The binder, a nanobody, covered a surface of helices, strands and loops on a ribonucleotide reductase from an unclassified Boseongicola, possibly a single domain of the enzyme. This surface mixed acidic and basic side chains with small nonpolar patches of alanine and proline.

Target sequence: MERQLNTGARRRLPERRLSETRRLVWAGQTIHVTVGHGPDSLEPREIFYAGGYRSGSDMEALVSDLCVALSVMLQHEGVTAAALRKSMGDTFDVRTGEPMPASILGLLLEELTRPPD

Starting nanobody: QVQLVESGGGLVQVGGSLRLSCVVSGSVSDLDYMGWYRQAPGKRREMVADILSDGSTAYAGSVKGRFTISRDNAKKTSYLQMNNVKPEDTGVYYCRLLDDSVYWGQGTQVTVSS

Computed backbone of the complex, before any changes:
Amino acid sequence: MERQLNTGARRRLPERRLSETRRLVWAGQTIHVTVGHGPDSLEPREIFYAGGYRSGSDMEALVSDLCVALSVMLQHEGVTAAALRKSMGDTFDVRTGEPMPASILGLLLEELTRPPD
Amino acid sequence: QVQLVESGGGLVQVGGSLRLSCVVSGSVSDLDYMGWYRQAPGKRREMVADILSDGSTAYAGSVKGRFTISRDNAKKTSYLQMNNVKPEDTGVYYCRLLDDSVYWGQGTQVTVSS
Repeated sequence: MERQLNTGARRRLPERRLSETRRLVWAGQTIHVTVGHGPDSLEPREIFYAGGYRSGSDMEALVSDLCVALSVMLQHEGVTAAALRKSMGDTFDVRTGEPMPASILGLLLEELTRPPD
Repeated sequence: QVQLVESGGGLVQVGGSLRLSCVVSGSVSDLDYMGWYRQAPGKRREMVADILSDGSTAYAGSVKGRFTISRDNAKKTSYLQMNNVKPEDTGVYYCRLLDDSVYWGQGTQVTVSS
């Protein structure tokens, strides 16, 4: 038994005029991601890695794959960034004591809860 | 239709106090994850405080010890008590609710003057 996400369905990528690139910092490293929204709402439906780590690095591969997985999940009805963010862990920055997401996945989801610009 | 309405903002003197309120109206499935954010001119909206349904809280380091977040589930309201305010606390304060979607209030201006 095999699960199919997009059986013959087409992506509506050209209609995503509301995409924007955002700057994030994780463990001292600046990264960039591009957030895409659905045509009828401000709900984020896509996130793409847009640079920051060295080409070919383990972190580039990890963050790129996380963004792909998030995009697949967010394009399912009933799945939202808010719901996913609530399930993610929190911690404190060792250096500053500031509250923060416990993982880079949590950071990506927290960013998706911010209003688009 | 879910709406968040902030109130209680205004002008406050350095060292003074102010209490912000955020009332949630409309049909929500969960009031589990409520919070306050603020935005100073030219800066990104930043977390100030969060409170969960079990009462657990987290605060930005810049406000810890001075601000207190609380909630009243019967009134569907969260509160931010701001004590010993500083000029750096000036900004627009937004209420956030994480439910089946993200909901933001329209913001309330807080201005700290000497």

Every structure and binding effect described here was predicted by computation, not measured. Residues are numbered sequentially along each chain, without an antibody numbering scheme. Each trial made substitutions in the best binder so far, called the reference, and was compared with it.

## Trial 1: positions 59 and 96

The starting binder was changed from Tyr59 to Ile in CDR2 and from Arg96 to Lys in CDR3. Tyr59 had grazed target Pro99, while Arg96 had formed a salt bridge with target Glu110 and a hydrogen bond to Thr113. The pair was predicted to weaken binding greatly. No reliable pose emerged. Lysine keeps the charge, but may have lacked the reach and hydrogen-bonding geometry to serve both partners.

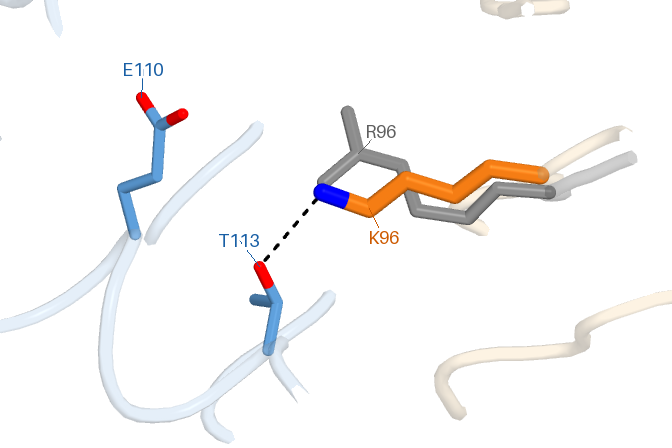
Arg96 to Lys, with the old side chain gray, the new one orange, and target Glu110 and Thr113 blue. Here and below, any dashes link polar atoms that lie close in one sampled model; only those that persist from model to model count as bonds in the text.

## Trial 2: positions 59 and 100

Tyr59 to Phe, beside target Pro99, came with Asp100 to Ala, at a CDR3 residue with a backbone hydrogen bond to target Thr80. Predicted binding weakened sharply. The binder could not be placed with confidence, and the earlier contacts did not explain why, since alanine retains the backbone groups.

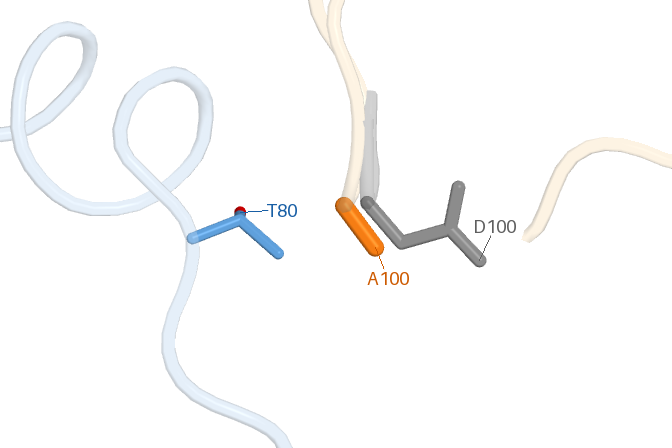
Asp100 to Ala, overlaid on the reference pose near target Thr80.

## Trial 3: positions 58 and 102

Ala58 to Phe altered a CDR2 residue that brushed target Pro99, and Val102 to Pro a CDR3 residue resting on target Thr113. Together they were predicted to weaken binding severely. The complex was left uncertain. Proline may have distorted the end of CDR3, or the phenyl ring may have been too bulky.

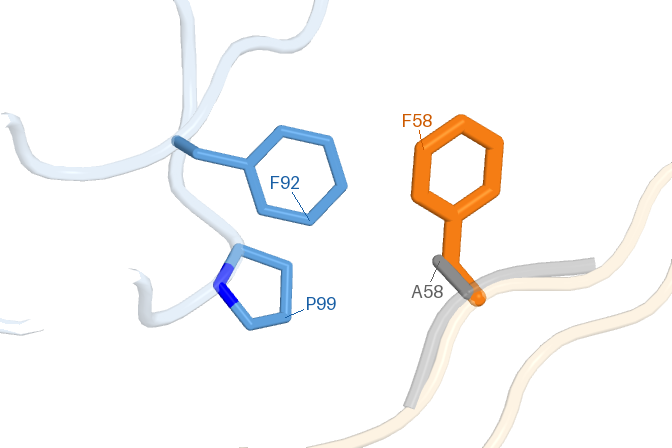
Ala58 to Phe, overlaid on the reference pose near target Phe92 and Pro99.

## Trial 4: positions 30 and 98

Asp30 to Glu, in CDR1, accompanied Leu98 to Ala, in CDR3. Asp30 had no steady partner, whereas Leu98 lay against target Ala82, Arg85, Lys86 and Thr113. Much weaker binding was predicted. There was no dependable pose, but removing most of a well-packed leucine seemed the likelier cause.

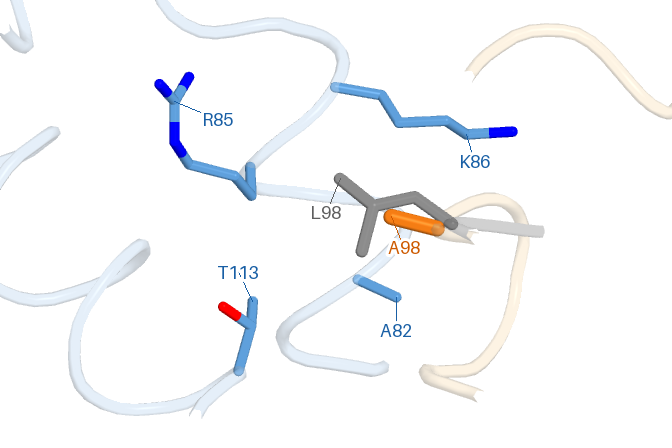
Leu98 to Ala, overlaid on the reference pose among target Ala82, Arg85, Lys86 and Thr113.

## Trial 5: positions 59 and 98

Tyr59 to Leu changed the light contact with target Pro99, and Leu98 to Asp the packing against the target's helices. These substitutions were predicted to weaken binding greatly. No trustworthy arrangement was found. Although target Arg85 and Lys86 are positive, their hydrocarbon stems probably suited leucine better than a short carboxylate, which is costly to remove from water.

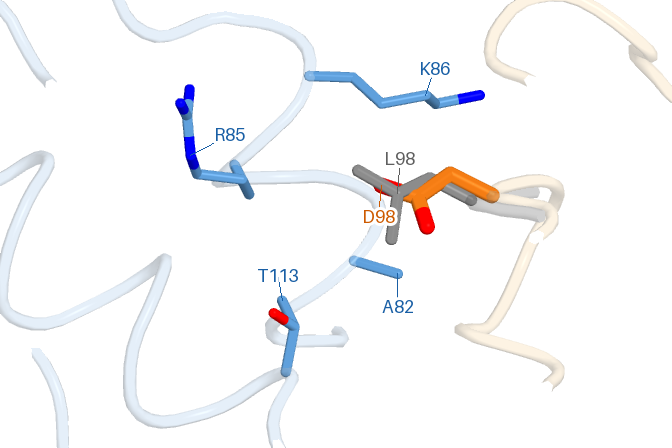
Leu98 to Asp, overlaid on the reference pose among target Ala82, Arg85, Lys86 and Thr113.

## Trial 6: positions 33 and 101

Tyr33 to Arg, in CDR1, was paired with Ser101 to Tyr, in CDR3. Tyr33 had leaned on target Lys86 and hydrogen-bonded to Asp90, and Ser101 had hydrogen-bonded to target Glu43. The pair was predicted to strengthen binding, and the variant became the reference.

Arg33 formed a salt bridge with target Asp90, despite lying near the target's positive Arg85, and Tyr101 rested on target Thr80. Binder Asp99 and Asp100 gained salt bridges to target Lys86, while binder Arg96 lost its hydrogen bond to target Thr113. The added charge pairs plausibly helped, though neither substitution could be credited alone.

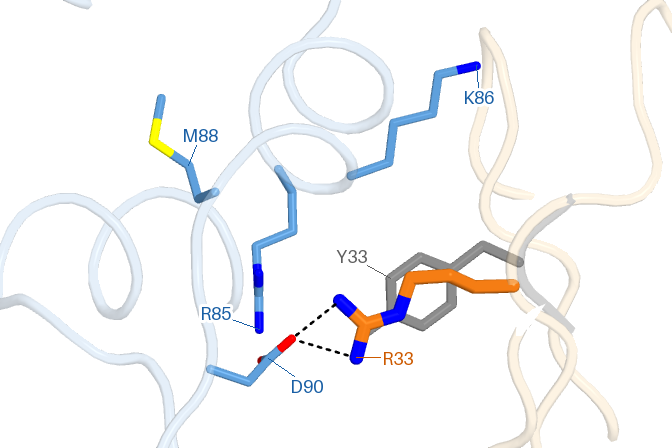
Tyr33 to Arg, with target Arg85, Lys86, Met88 and Asp90.

## Trial 7: positions 52 and 99

Leu52 to Lys changed a CDR2 residue with no steady contact, and Asp99 to Gly removed a salt bridge to target Lys86. Predicted binding strengthened, and both substitutions were carried forward. Lys52 made a salt bridge with target Asp90, Gly99 skimmed target Ala82, Ala83 and Lys86, and binder Arg96 regained its bond to target Thr113. The new charge pair, perhaps aided by a more flexible CDR3, apparently outweighed the lost one.

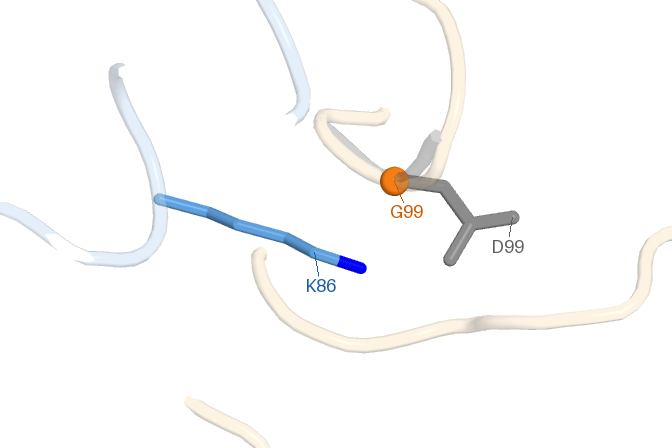
Asp99 to Gly, beside target Lys86.

## Trial 8: positions 58 and 59

Next came Ala58 to Leu and Tyr59 to Arg. In the reference, Ala58 sat against target Pro99, which Tyr59 only grazed. Predicted binding was about the same, so the reference stayed. Leu58 contacted target Asp90, Phe92 and Pro99, Arg59 brushed the latter two, and binder Arg33 settled against target Lys86. The extra packing brought no evident benefit.

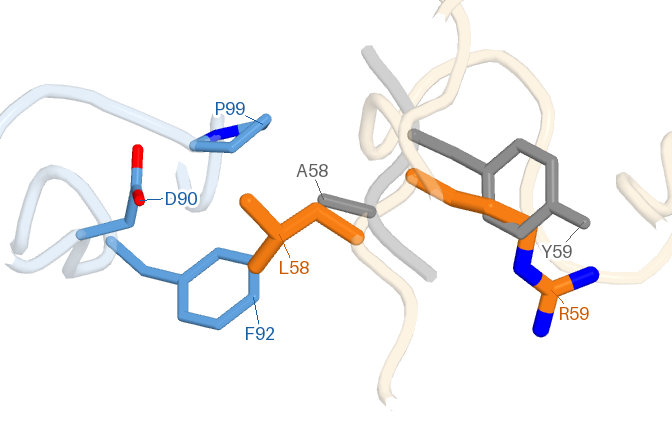
Ala58 to Leu and Tyr59 to Arg, with target Asp90, Phe92 and Pro99.

## Trial 9: positions 59 and 96

Tyr59 to Thr, next to target Pro99, was combined with Arg96 to Phe, which replaced the partner of target Glu110 and Thr113. A large weakening of binding was predicted. The pose was unresolved, but phenylalanine can supply neither arginine's salt bridge nor its side-chain hydrogen bond, a likely reason for the loss.

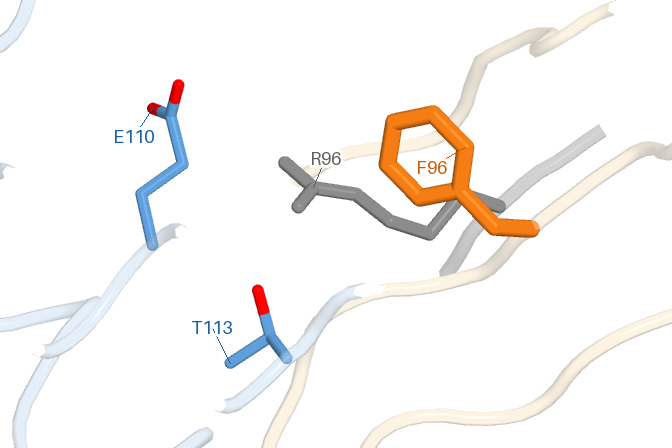
Arg96 to Phe, with target Glu110 and Thr113.

## Trial 10: positions 58 and 98

Ala58 to Gln and Leu98 to Ile altered residues lying on target Pro99 and on the target's helices, respectively. They left predicted binding essentially unchanged and were not kept. Gln58 still met target Pro99, while Ile98 retained only target Ala82 and Lys86. Binder Val102 gained contact with target Ala82, and binder Asp100 lost its salt bridge. Unlike alanine or aspartate, isoleucine probably preserved enough nonpolar bulk.

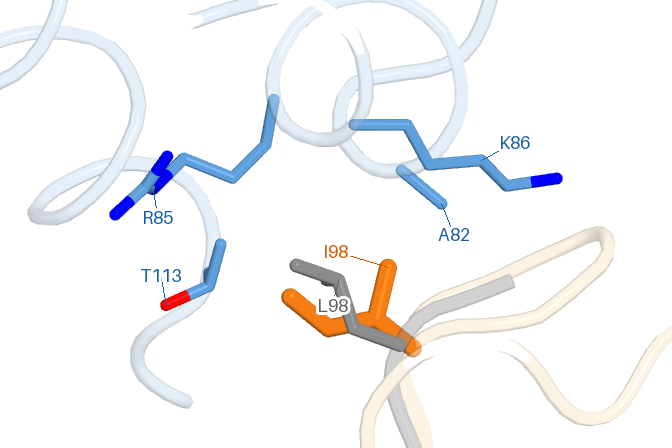
Leu98 to Ile, among target Ala82, Arg85, Lys86 and Thr113.

## Trial 11: positions 33 and 96

Arg33 to Asp and Arg96 to Phe replaced the residues salt-bridged to target Asp90 and Glu110, respectively. The combination was predicted to weaken binding severely. No convincing complex emerged. Both charge pairs were sacrificed, and Asp33 may also have repelled target Asp90.

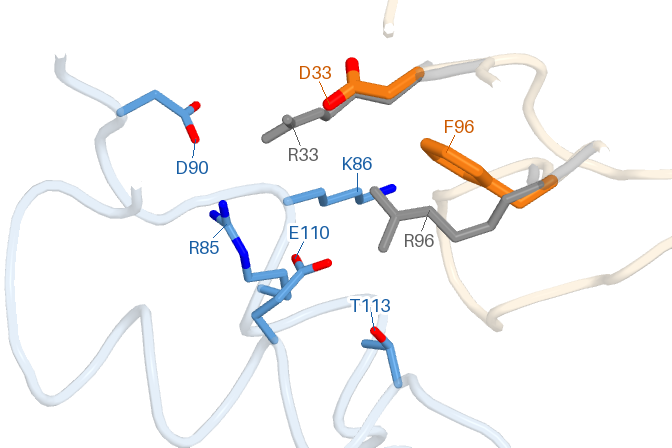
Arg33 to Asp and Arg96 to Phe, overlaid on the reference pose with target Arg85, Lys86, Asp90, Glu110 and Thr113.

## Trial 12: positions 100 and 101

Asp100 to Thr came with Tyr101 to Phe. Both old residues had touched target Thr80, and Asp100 had also paired with target Lys86. Little change in binding was predicted, and the reference stood. Thr100 kept the backbone hydrogen bond, and Phe101 lay against target Glu43 and Thr80. Neither the aspartate's charge nor the tyrosine's hydroxyl seemed essential here.

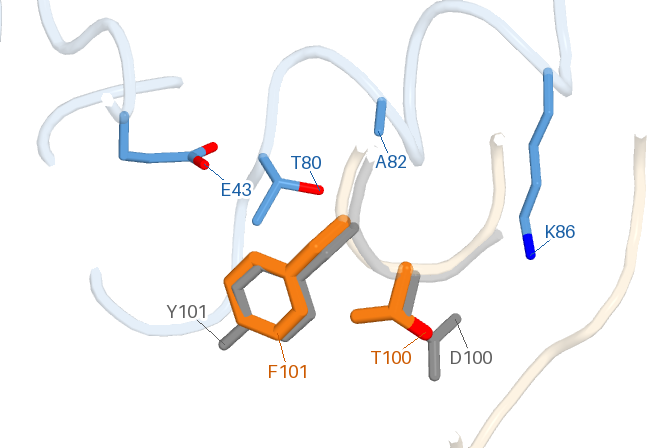
Asp100 to Thr and Tyr101 to Phe, with target Glu43, Thr80, Ala82 and Lys86.

## Trial 13: positions 58 and 99

Ala58 to Ile, on target Pro99, accompanied Gly99 to Thr, where the binder skimmed target Ala82, Ala83 and Lys86. This pair was predicted to weaken binding. Ile58 reached target Asp90, Phe92 and Pro99, as leucine had, and Thr99 kept glycine's light contacts. The contacts did not explain the loss, though either β-branched side chain might have strained the backbone.

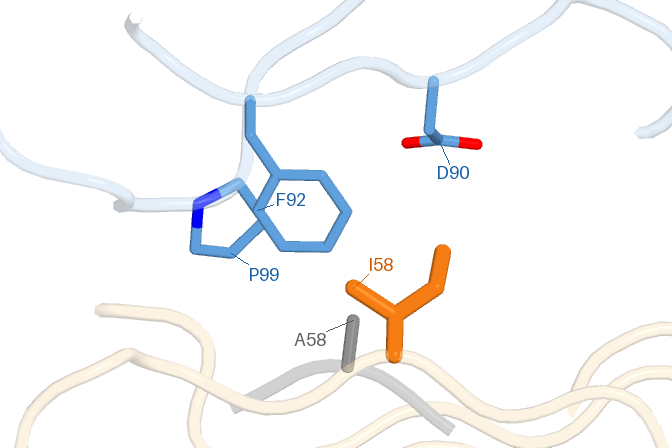
Ala58 to Ile, with target Asp90, Phe92 and Pro99.

## Trial 14: positions 32 and 58

Asp32 to Trp, in CDR1, and Ala58 to Tyr replaced residues resting on target Lys86 and Pro99, respectively. Predicted binding weakened greatly. The binder shifted, with Trp32 against target Arg85 and Lys86, and Tyr58 against target Glu98 and Pro99. Binder Arg33 traded target Asp90 for Glu110, and binder Leu98 lost target Arg85 and Lys86. One or both rings probably pushed the binder out of position.

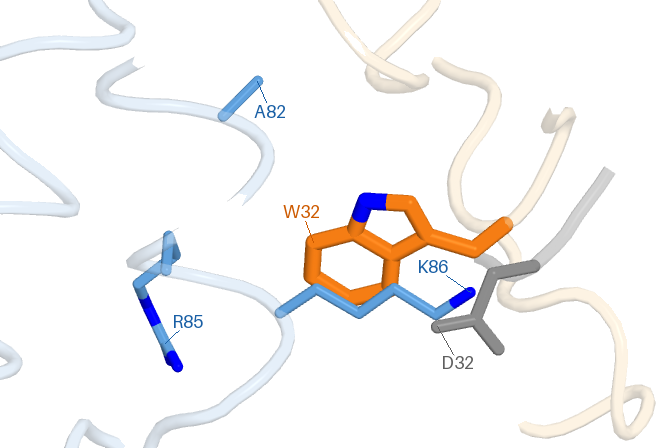
Asp32 to Trp, with target Ala82, Arg85 and Lys86.

## Trial 15: positions 33 and 59

Arg33 to Asn replaced a residue paired with target Asp90 and close to Arg85, while Tyr59 to Ile altered one grazing target Pro99. Binding was predicted to stay about level, and neither substitution was retained. Both new residues made only glancing contacts. Target Lys86 gained a backbone hydrogen bond with binder Gly99 and lost its salt bridge to binder Asp100. Arg33 seemed dispensable, perhaps because binder Lys52 also engaged target Asp90. Tolerance of Ile59 pointed to Lys96 as the likelier problem in trial 1.

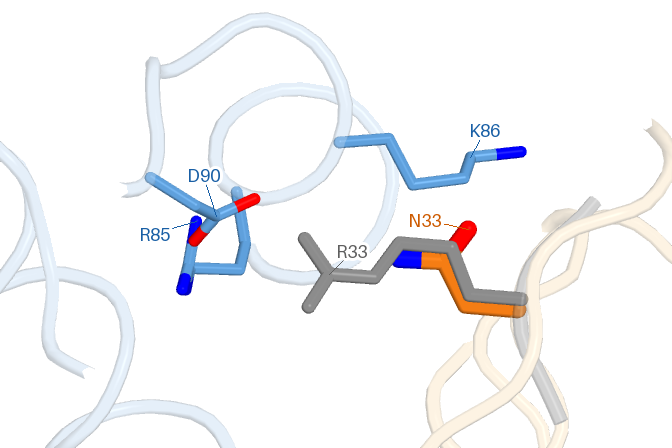
Arg33 to Asn, with target Arg85, Lys86 and Asp90.

## Trial 16: positions 33 and 101

Arg33 to Tyr restored the starting residue in place of a salt bridge to target Asp90, and Tyr101 to Arg replaced the ring on target Thr80. The pair was predicted to strengthen binding, giving a new reference.

Arg101 formed a salt bridge with target Glu43, while Tyr33 lay against target Lys86 and hydrogen-bonded to its backbone. That lysine gained backbone hydrogen bonds with binder Leu98 and Gly99, but lost packing with binder Asp32 and its bridge to Asp100. Leu98 also left target Arg85. The new charge pair and reduced repulsion near Arg85 may both have contributed.

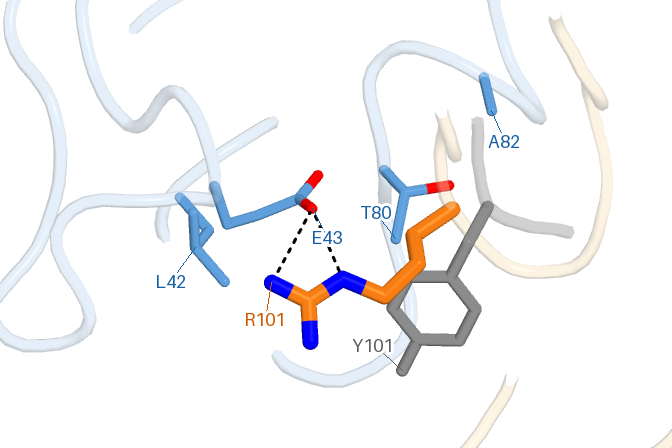
Tyr101 to Arg, with target Leu42, Glu43, Thr80 and Ala82.

## What the predictions favored

The best design came from trial 16 and was predicted to bind far more strongly than the start. Its net substitutions were Leu52 to Lys, Asp99 to Gly and Ser101 to Arg.

Final nanobody: QVQLVESGGGLVQVGGSLRLSCVVSGSVSDLDYMGWYRQAPGKRREMVADIKSDGSTAYAGSVKGRFTISRDNAKKTSYLQMNNVKPEDTGVYYCRLLGDRVYWGQGTQVTVSS

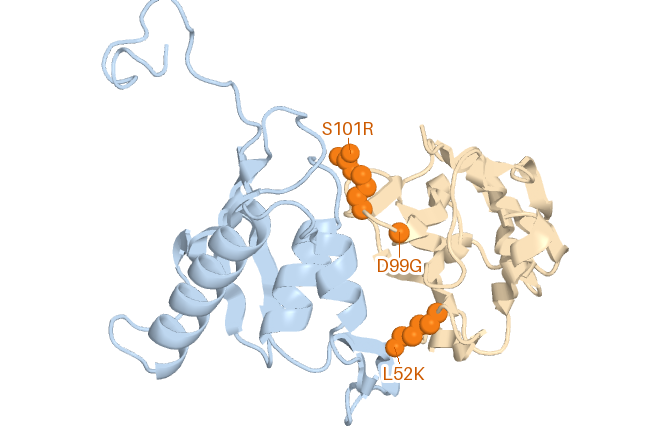
The final complex, with the target pale blue, the binder pale orange, and side chains that differ from the start as orange spheres.

The predictions favored positive binder residues facing the target's acids: Lys52 at Asp90, Arg101 at Glu43, and Arg96 at Glu110, where even lysine seemed inadequate. Around target Lys86, they favored a binder with leucine or isoleucine at 98, tyrosine at 33, glycine at 99 and a salt-bridging Asp32.

The binder's framework also carried contacts that were never varied: Tyr37 with target Glu110, Arg44 with target Glu111, Met47 with target Pro99, and Arg45 and Trp104 with target Pro115.

Because substitutions came in pairs, the individual cautions remained inferences. Enlarging binder position 58 or varying 59 never accompanied a gain. The predictions argued against replacing Arg96, shrinking or charging Leu98, placing proline at 102, and crowding positions 32 and 58 with aromatic rings.